Client: The target is a bacterial NADH pyrophosphatase.

Target sequence: MEKFKIIPAVYLTVIKDNKILLSLRSNTGYCDGMYSFIAGHVESNESVTCAMSREAKEEAAIQIDPKNLKVLLTMHRKTPNSDWVDFFLKADSIKGVFKNMEPKKCKELKFFDLNNLPQNIVPNVLRAIECIQKEISFVEFGW

Starting binder: DDDDDFGDDDDDDELQLKMILQFIKPALERYRETGSYKAFKRYYAAAKFMLEQYAEKQGMNLKEAEEEIYEFAKENMPPEDFKEFIKLAKQ

A model of the two together, with the target as the first chain:
Amino acid sequence: MEKFKIIPAVYLTVIKDNKILLSLRSNTGYCDGMYSFIAGHVESNESVTCAMSREAKEEAAIQIDPKNLKVLLTMHRKTPNSDWVDFFLKADSIKGVFKNMEPKKCKELKFFDLNNLPQNIVPNVLRAIECIQKEISFVEFGW
Amino acid sequence: DDDDDFGDDDDDDELQLKMILQFIKPALERYRETGSYKAFKRYYAAAKFMLEQYAEKQGMNLKEAEEEIYEFAKENMPPEDFKEFIKLAKQ
Repeated sequence: MEKFKIIPAVYLTVIKDNKILLSLRSNTGYCDGMYSFIAGHVESNESVTCAMSREAKEEAAIQIDPKNLKVLLTMHRKTPNSDWVDFFLKADSIKGVFKNMEPKKCKELKFFDLNNLPQNIVPNVLRAIECIQKEISFVEFGW
Repeated sequence: DDDDDFGDDDDDDELQLKMILQFIKPALERYRETGSYKAFKRYYAAAKFMLEQYAEKQGMNLKEAEEEIYEFAKENMPPEDFKEFIKLAKQ
């Protein structure tokens, strides 16, 4: 019997001055035209915090020492064909100036007021923002 | 460069409808937990956005796509969930 597999993903939560960083998805094949976080899959032989650091550099040209990352929320998420575990991480310090390094797949990286989020936000990201603001550390989504 | 893929791709019409339904589930759940129609609408906005993309791909108007997702939901949700969804979606 083949063992059940869950896909680990990492999401970067960047909050500054009551604003949150969102990435507008384009040409990715998933929720294109909707806002999400800087995010990616955890790869083979890669830890969660290393995956988050790698994705932050690849997508936004920012440098994060993995030791400065902590998980704010773990989400067990259901989609039609897959189960996911989403780690939402915050960095205690970040080096560099935020830049959109993947303009084909990200139409804009922008800070939004937490009290005026866009309506076209990916649902698990919206739920994550709510949970993080309420200091909820675990949630099941889409079950 | 598929590291941005956080869900299933839309290779067929049924999979697209399943994904839309998967965004309807959180809208219904948040309504049940909060009693807030505003919470329902906020989460349902994502499903409606995907439905608009589906309608464009299929060459149909939004009302036609809404009827299609309603019929799909009727066949693919528990009856009580479907009745509650329809009541909320049609407000």

Consultant: All structures and outcomes here are model predictions, and none comes from an experiment.

Client: What happens with Phe6Tyr, Asp9Pro, Lys25Arg and Phe49Pro in the binder?

Consultant: That variant ranks worse. In the binder's N-terminal loop, Phe6 nestles among target residues including Tyr11, Arg25, Tyr30 and His41, whereas tyrosine lies against Tyr30 and Trp84. In helix 2, Pro49 keeps the target's Met34 but loses Gly33 and Asn120, and proline may also distort the helix. Binder positions 9 and 25 remain peripheral. No single substitution can be blamed.

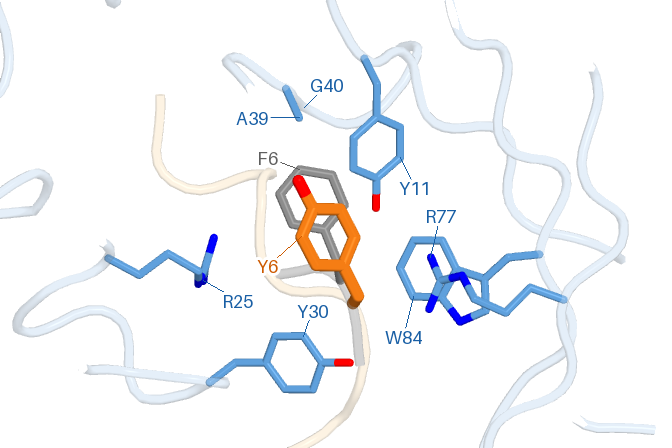
Phe6Tyr, with the old side chain gray, the new one orange, and target residues including Tyr11, Tyr30 and Trp84 blue. Each close-up shows one of several predicted models, with close polar atoms joined by dashes; the text counts only contacts that most of the models share.

Client: How about Lys18Arg and Gln22His, in helix 1?

Consultant: The ranking hardly moves. Arg18 largely gives up lysine's contact with the target's Pro80. His22 keeps the hydrogen bond to the target's Lys78 backbone and loses the one to Gly142, but its ring rests along Lys78, Thr79, Pro80 and Gly142. Gains and losses may cancel.

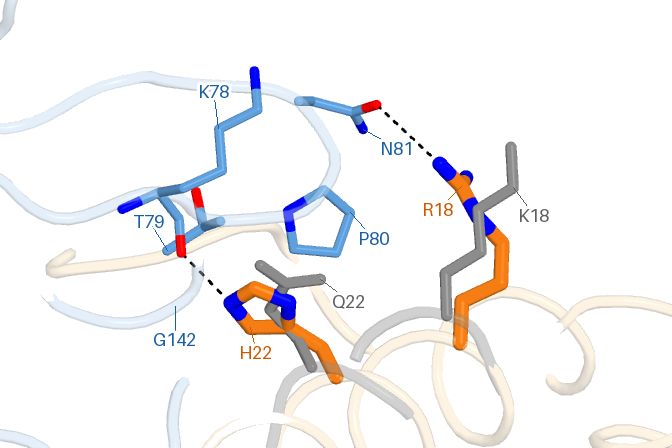
Gln22His and Lys18Arg beside target residues Lys78, Pro80 and Gly142.

Client: And Asp2Glu with Arg30Leu?

Consultant: By the model, it is less likely to bind. Arg30, in helix 1, forms a salt bridge with the target's Glu130 and leans on Arg127 despite their like charges. The shorter, neutral leucine only grazes them. That may be the cost, though the binder also shifts and Glu2, on the fringe, is not tested alone.

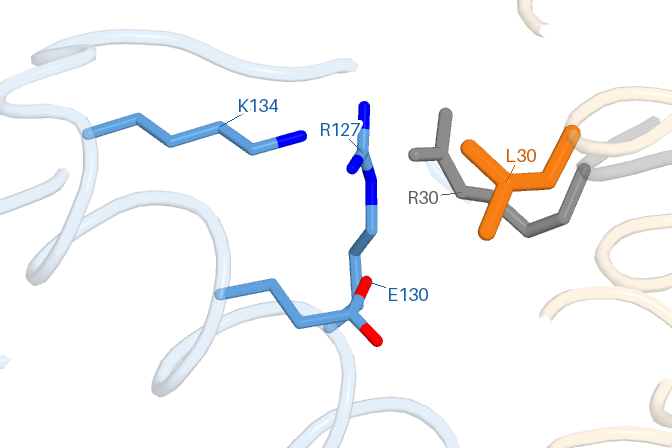
Arg30Leu with target residues Arg127, Glu130 and Lys134.

Client: What do Leu15Tyr and Tyr43Val do?

Consultant: They rank far worse. Tyr43, in helix 2, lies across the target's Pro123, Leu126, Arg127 and Glu130, hydrogen bonding to Glu130 and the Arg127 backbone. Valine has neither the reach nor the hydroxyl, and only brushes Leu126. That loss is the likelier cause, since Tyr15 gains contact with the target's Pro80 and Asn81.

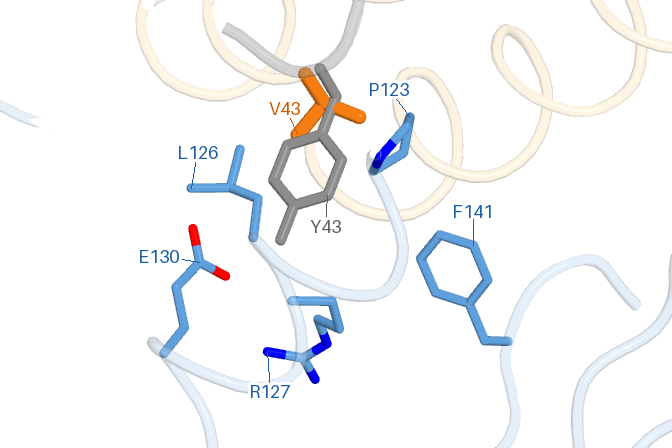
Tyr43Val with target residues Pro123, Leu126, Arg127 and Glu130.

Client: What about Asp3Gln and Gln22Glu?

Consultant: This variant is level with the parent sequence, which is still the starting binder. Gln3 removes a negative charge near the target's Glu55, hydrogen bonds to Tyr11 and meets Trp84. Glu22, unable to donate hydrogen bonds as glutamine does, loses those to the target's Lys78 and Gly142 backbones. The binder also shifts.

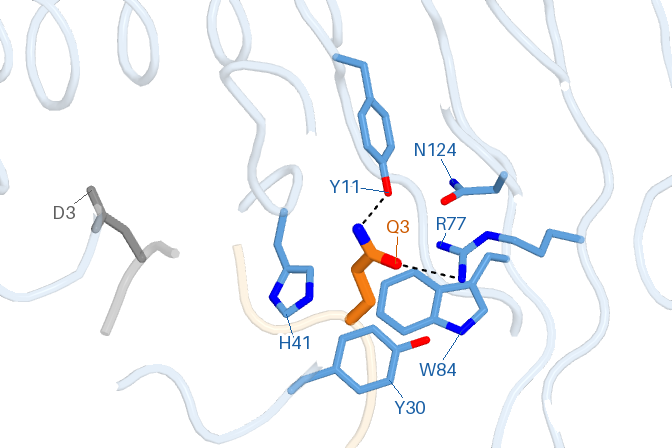
Asp3Gln near target Tyr11 and Trp84, with the old binder overlaid on the new placement.

Client: How do Asp1Ser, Met19Leu, Gln22His and Pro26Glu fare?

Consultant: They rank better, and this variant becomes the parent sequence. Glu26 keeps proline's contact with the target's Phe141 and adds a hydrogen bond to the Gly142 backbone; removing proline may also steady helix 1. Leu19 covers the target's Tyr30 and Pro80 as methionine does, and His22 retains the bond to the target's Lys78. Ser1 skims the target's Ala39. The binder resettles, losing its Arg30 salt bridge, and the credit belongs to the set.

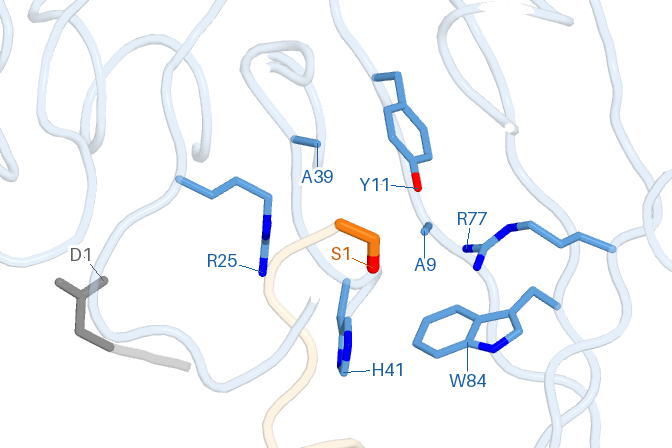
Asp1Ser near target Ala39 and His41, with the old binder overlaid on the new placement.

Client: From there, what of His22Tyr, Arg42Leu, Tyr43Gly and Gln53Tyr?

Consultant: The model finds binding far less likely. It cannot place this binder with confidence, so the new contacts are unknown. In the parent sequence, all the replaced residues hydrogen bond to target backbone: His22 to Lys78, Arg42 to Pro118, Tyr43 to Arg127 and Gln53 to Asp32. Disturbing them together plausibly removes too much support.

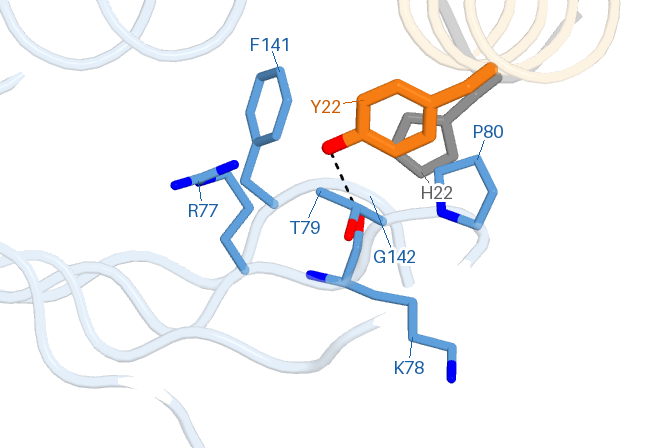
His22Tyr with target residues Lys78, Pro80 and Gly142.

Client: And Phe6Arg, Leu19Val, Phe23Tyr and Ala46Leu?

Consultant: That combination ranks far worse. Arg6 preserves contact with the target's Tyr30, but the smaller Val19 loses it. Tyr23 and Leu46 both add bulk around the target's Pro123, while the binder moves and its Tyr43 comes away from that proline. Crowding is a reasonable guess, despite a new hydrogen bond from Tyr23 to the target's Tyr30.

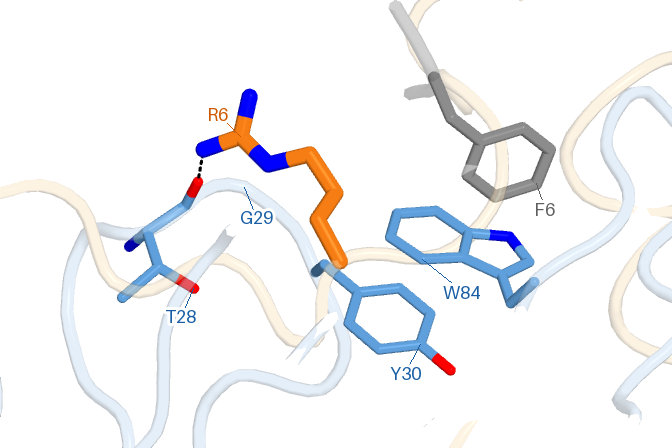
Phe6Arg near target Tyr30 and Trp84, with the old binder overlaid on the new placement.

Client: What comes of Asp3Leu with Phe23Leu?

Consultant: There is no clear change in rank. Leu23 loses the target's Cys31 but still covers Pro123, suggesting that a smaller hydrophobic side chain can serve here. Binder position 3 makes only glancing contact either way.

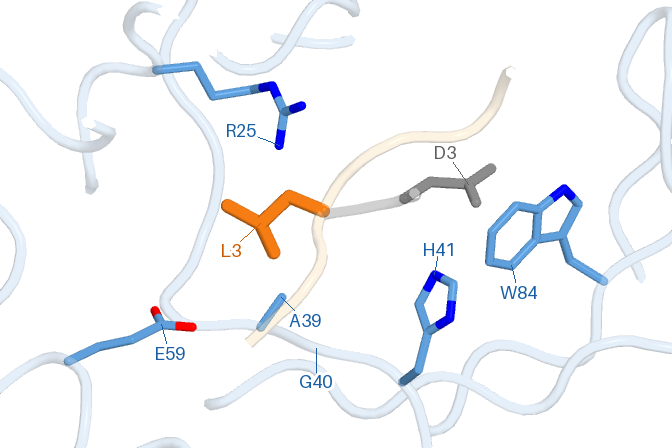
Asp3Leu with target residues Arg25, Ala39 and Gly40.

Client: What about Asp4Glu and Glu29Asp?

Consultant: This pair ranks better and is carried forward into the parent sequence. Both substitutions keep the charge and alter the length. Previously without stable contacts, loop position 4 now brushes the target's Tyr30, and position 29 in helix 1 brushes the target's Trp143, which explains little. The benefit may be indirect: binder Arg30 regains its salt bridge to Glu130, and binder His22 and Tyr43 reach the target's Thr79 and Phe141, respectively, although binder Glu26 loses its hydrogen bond.

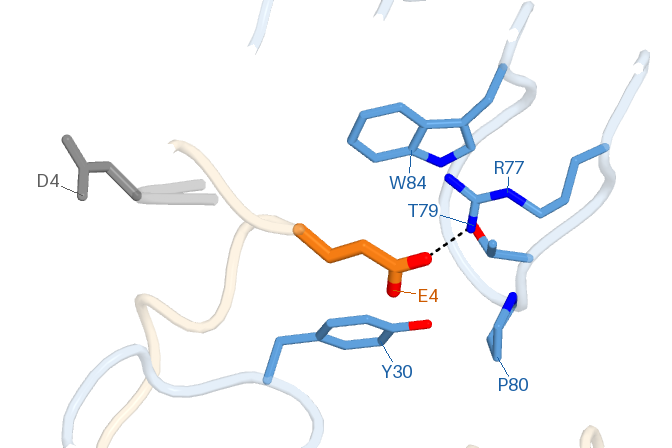
Asp4Glu near target Tyr30 and Trp84, with the old binder overlaid on the new placement.

Client: How do Glu4Asp, Glu33Trp, Arg42Met and Ala45Leu compare?

Consultant: Predicted binding becomes far less likely. Met42 still rests on the target's Leu126 but cannot replace arginine's hydrogen bond to the Pro118 backbone, and the bulky Trp33 finds no lasting partner. Yet Asp4 gains a salt bridge to the target's Lys105, and Leu45 settles against the target's Gln119. The contacts do not account for so large a drop.

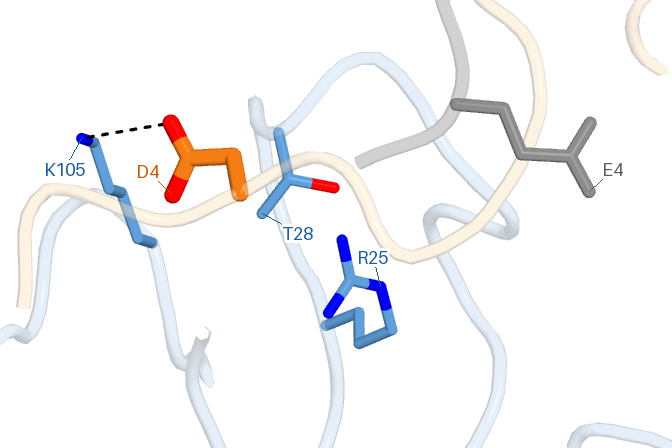
Glu4Asp near target Arg25, Thr28 and Lys105, with the old binder overlaid on the new placement.

Client: And Ser1Lys, Asp2Tyr, Asp3Ala and Lys25Tyr?

Consultant: They rank about the same. Gone are Ser1's hydrogen bonds to the target's Ala39 and Glu55, Asp3's salt bridge to the target's Arg25, and Lys25's bond to the target's Trp143 backbone. Tyr2 stays marginal. Those polar links may be dispensable, or offset as binder Asp5 and Phe6 meet the target's Trp84 and Pro80.

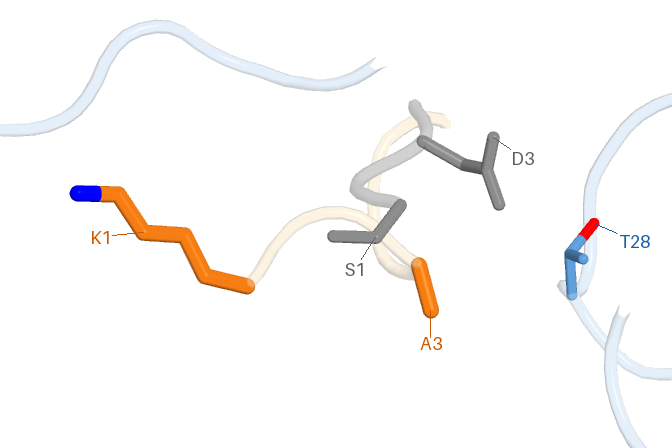
Ser1Lys and Asp3Ala near target Thr28, with the old binder overlaid on the new placement.

Client: What do Asp2Glu, Asp5Leu, His22Gln and Glu26Ala give?

Consultant: A variant that ranks worse. Gln22 keeps the bond to the target's Lys78 backbone but lacks the ring's fit along Lys78, Thr79 and Pro80. Ala26 still touches the target's Phe141, while binder Tyr43 no longer does. In the loop, Glu2 bonds to the target's Tyr11 and Leu5 meets its Tyr30 and Trp84. Since glutamine and histidine rank alike in an earlier variant, position 22 may not be the whole explanation.

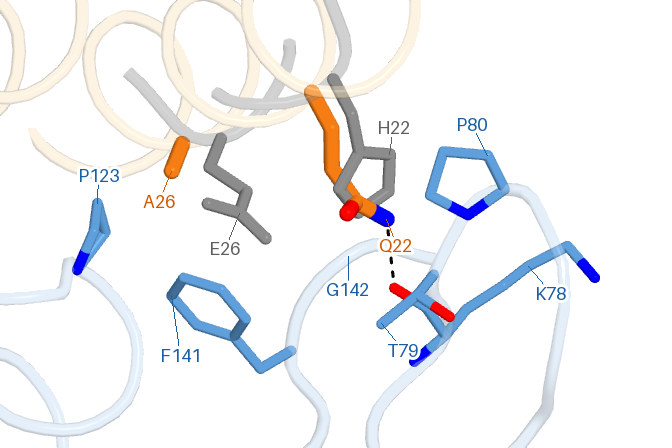
His22Gln and Glu26Ala with target residues Lys78, Pro80 and Phe141.

Client: How about Asp2Thr and Leu19Gly?

Consultant: By the model, binding is about as likely as before. Thr2 remains at the edge, and Gly19 gives up leucine's hydrophobic contact with the target's Tyr30 and Pro80. That contact appears to matter less than the structure suggests.

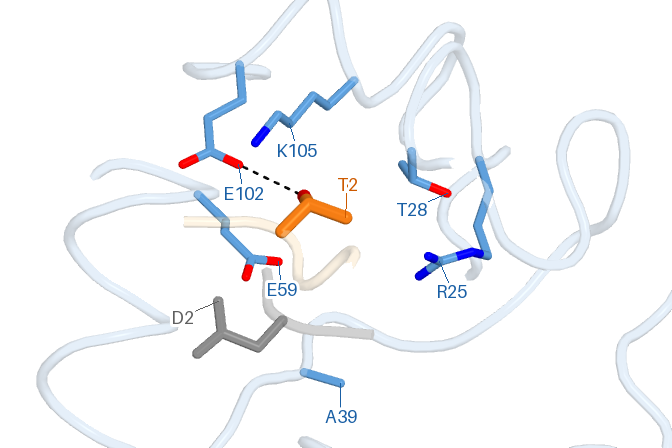
Asp2Thr near target Arg25 and Thr28, with the old binder overlaid on the new placement.

Client: And Lys25Ile with Tyr43Gly?

Consultant: It ranks worse. Glycine leaves the target patch from Pro123 to Glu130 without tyrosine's ring or hydrogen bonds. Ile25 loses the bond to the target's Trp143, but so does the tolerated Tyr25 variant, which points toward position 43. New contacts, including a salt bridge from binder Glu26 to the target's Arg127, may cushion the loss.

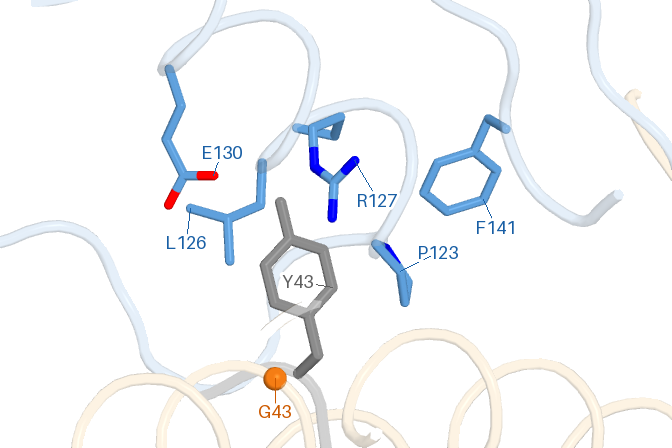
Tyr43Gly with target residues Pro123, Leu126, Arg127 and Glu130.

Client: What happens with Glu26Leu and Met60Ile?

Consultant: The ranking holds steady. Leu26 suits the nonpolar surface of the target's Pro123 and Phe141, but binder His22 sits less closely against the target's Lys78 and Gly142, perhaps an even trade. Binder position 60, in a loop, has no lasting target contact in either form.

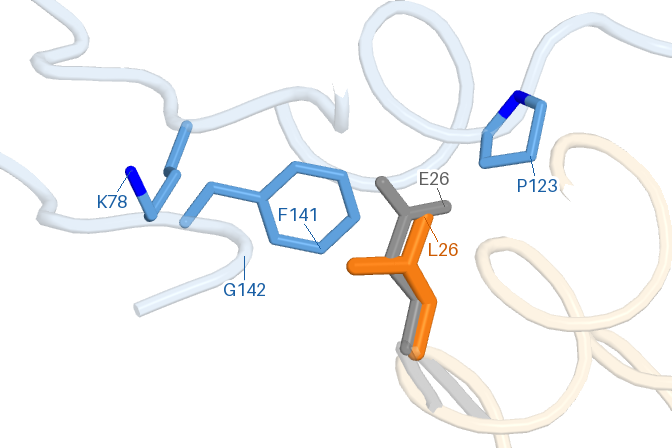
Glu26Leu with target residues Pro123 and Phe141.

Client: What of Glu4Asn, Leu15Phe, Arg30Ser and Arg42Met?

Consultant: The model rates this variant less likely to bind. Ser30 is too short for the target's Arg127 and Glu130, Met42 again lacks the bond to the target's Pro118, and Asn4 drifts out of contact. Phe15 gains the target's Asn81. Both arginine losses echo earlier setbacks, though neither is isolated.

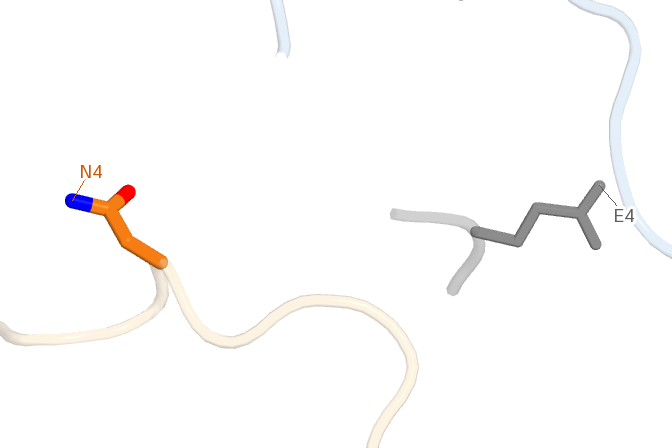
Glu4Asn, with the old binder overlaid on the new placement and no target residue near enough to draw.

Client: And Phe23His, Lys25Gln, Tyr43Phe and Gln53Lys?

Consultant: Together they rank worse. Phe43 covers the same surface as tyrosine but, lacking the hydroxyl, makes no hydrogen bonds to the target's Arg127 and Glu130. His23 keeps the target's Pro123 and loses Cys31, while Gln25 and Lys53 drop the bonds to the target's Trp143 and Asp32 backbones. Hydrogen bonding probably matters, but the hydroxyl's share is uncertain.

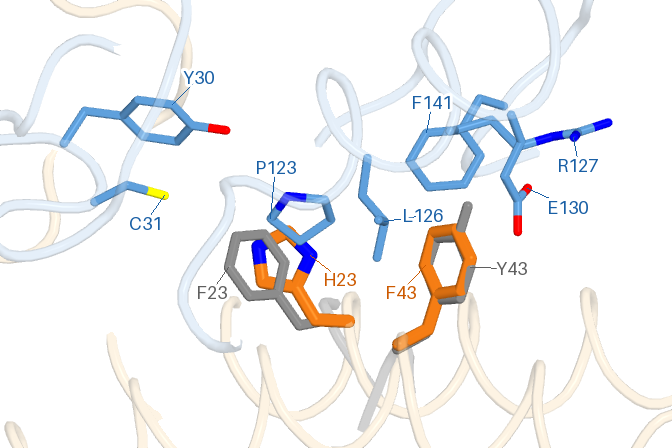
Tyr43Phe and Phe23His with target residues Cys31, Pro123, Arg127 and Glu130.

Client: Which design is best overall?

Consultant: The parent sequence carrying Asp1Ser, Asp4Glu, Met19Leu, Gln22His, Pro26Glu and Glu29Asp. It ranks better than the start, and its interface is confidently predicted.

Its sequence is: SDDEDFGDDDDDDELQLKLILHFIKEALDRYRETGSYKAFKRYYAAAKFMLEQYAEKQGMNLKEAEEEIYEFAKENMPPEDFKEFIKLAKQ

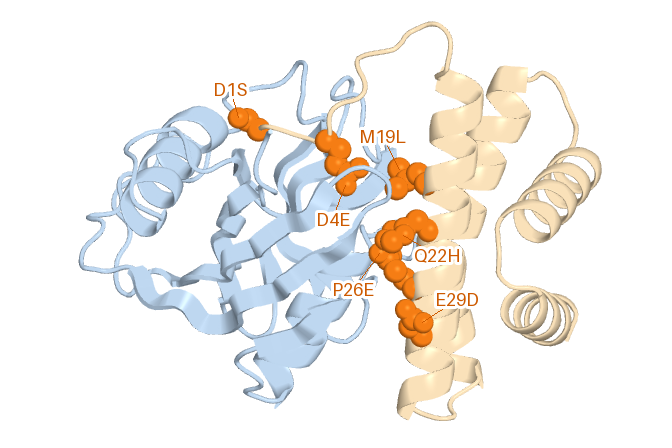
The whole final complex, with the target pale blue, the binder pale orange and side chains that differ from the start as orange spheres.

Client: So what does this target want from a binder?

Consultant: The predictions most consistently favor tyrosine at binder position 43, with its ring against the target helix from Pro123 to Glu130 and its hydroxyl hydrogen bonded. They also favor Arg30 for the salt bridge to the target's Glu130, and Arg42 for the bond to its Pro118 backbone. Along helix 1, they favor His22 beside the target's Lys78 to Pro80, phenylalanine or leucine at 23 against Pro123, and glutamate or leucine at 26 against Phe141. On thinner evidence, Phe49 and Gln53 are worth keeping against the target's Asp32 to Met34.

Binder positions 1 to 3, 19 and 25 look more forgiving. Variants that shrink Tyr43, remove either arginine, put proline in helix 2 or add bulk at both 23 and 46 all rank worse. Because every variant combines substitutions, each of these preferences remains an inference.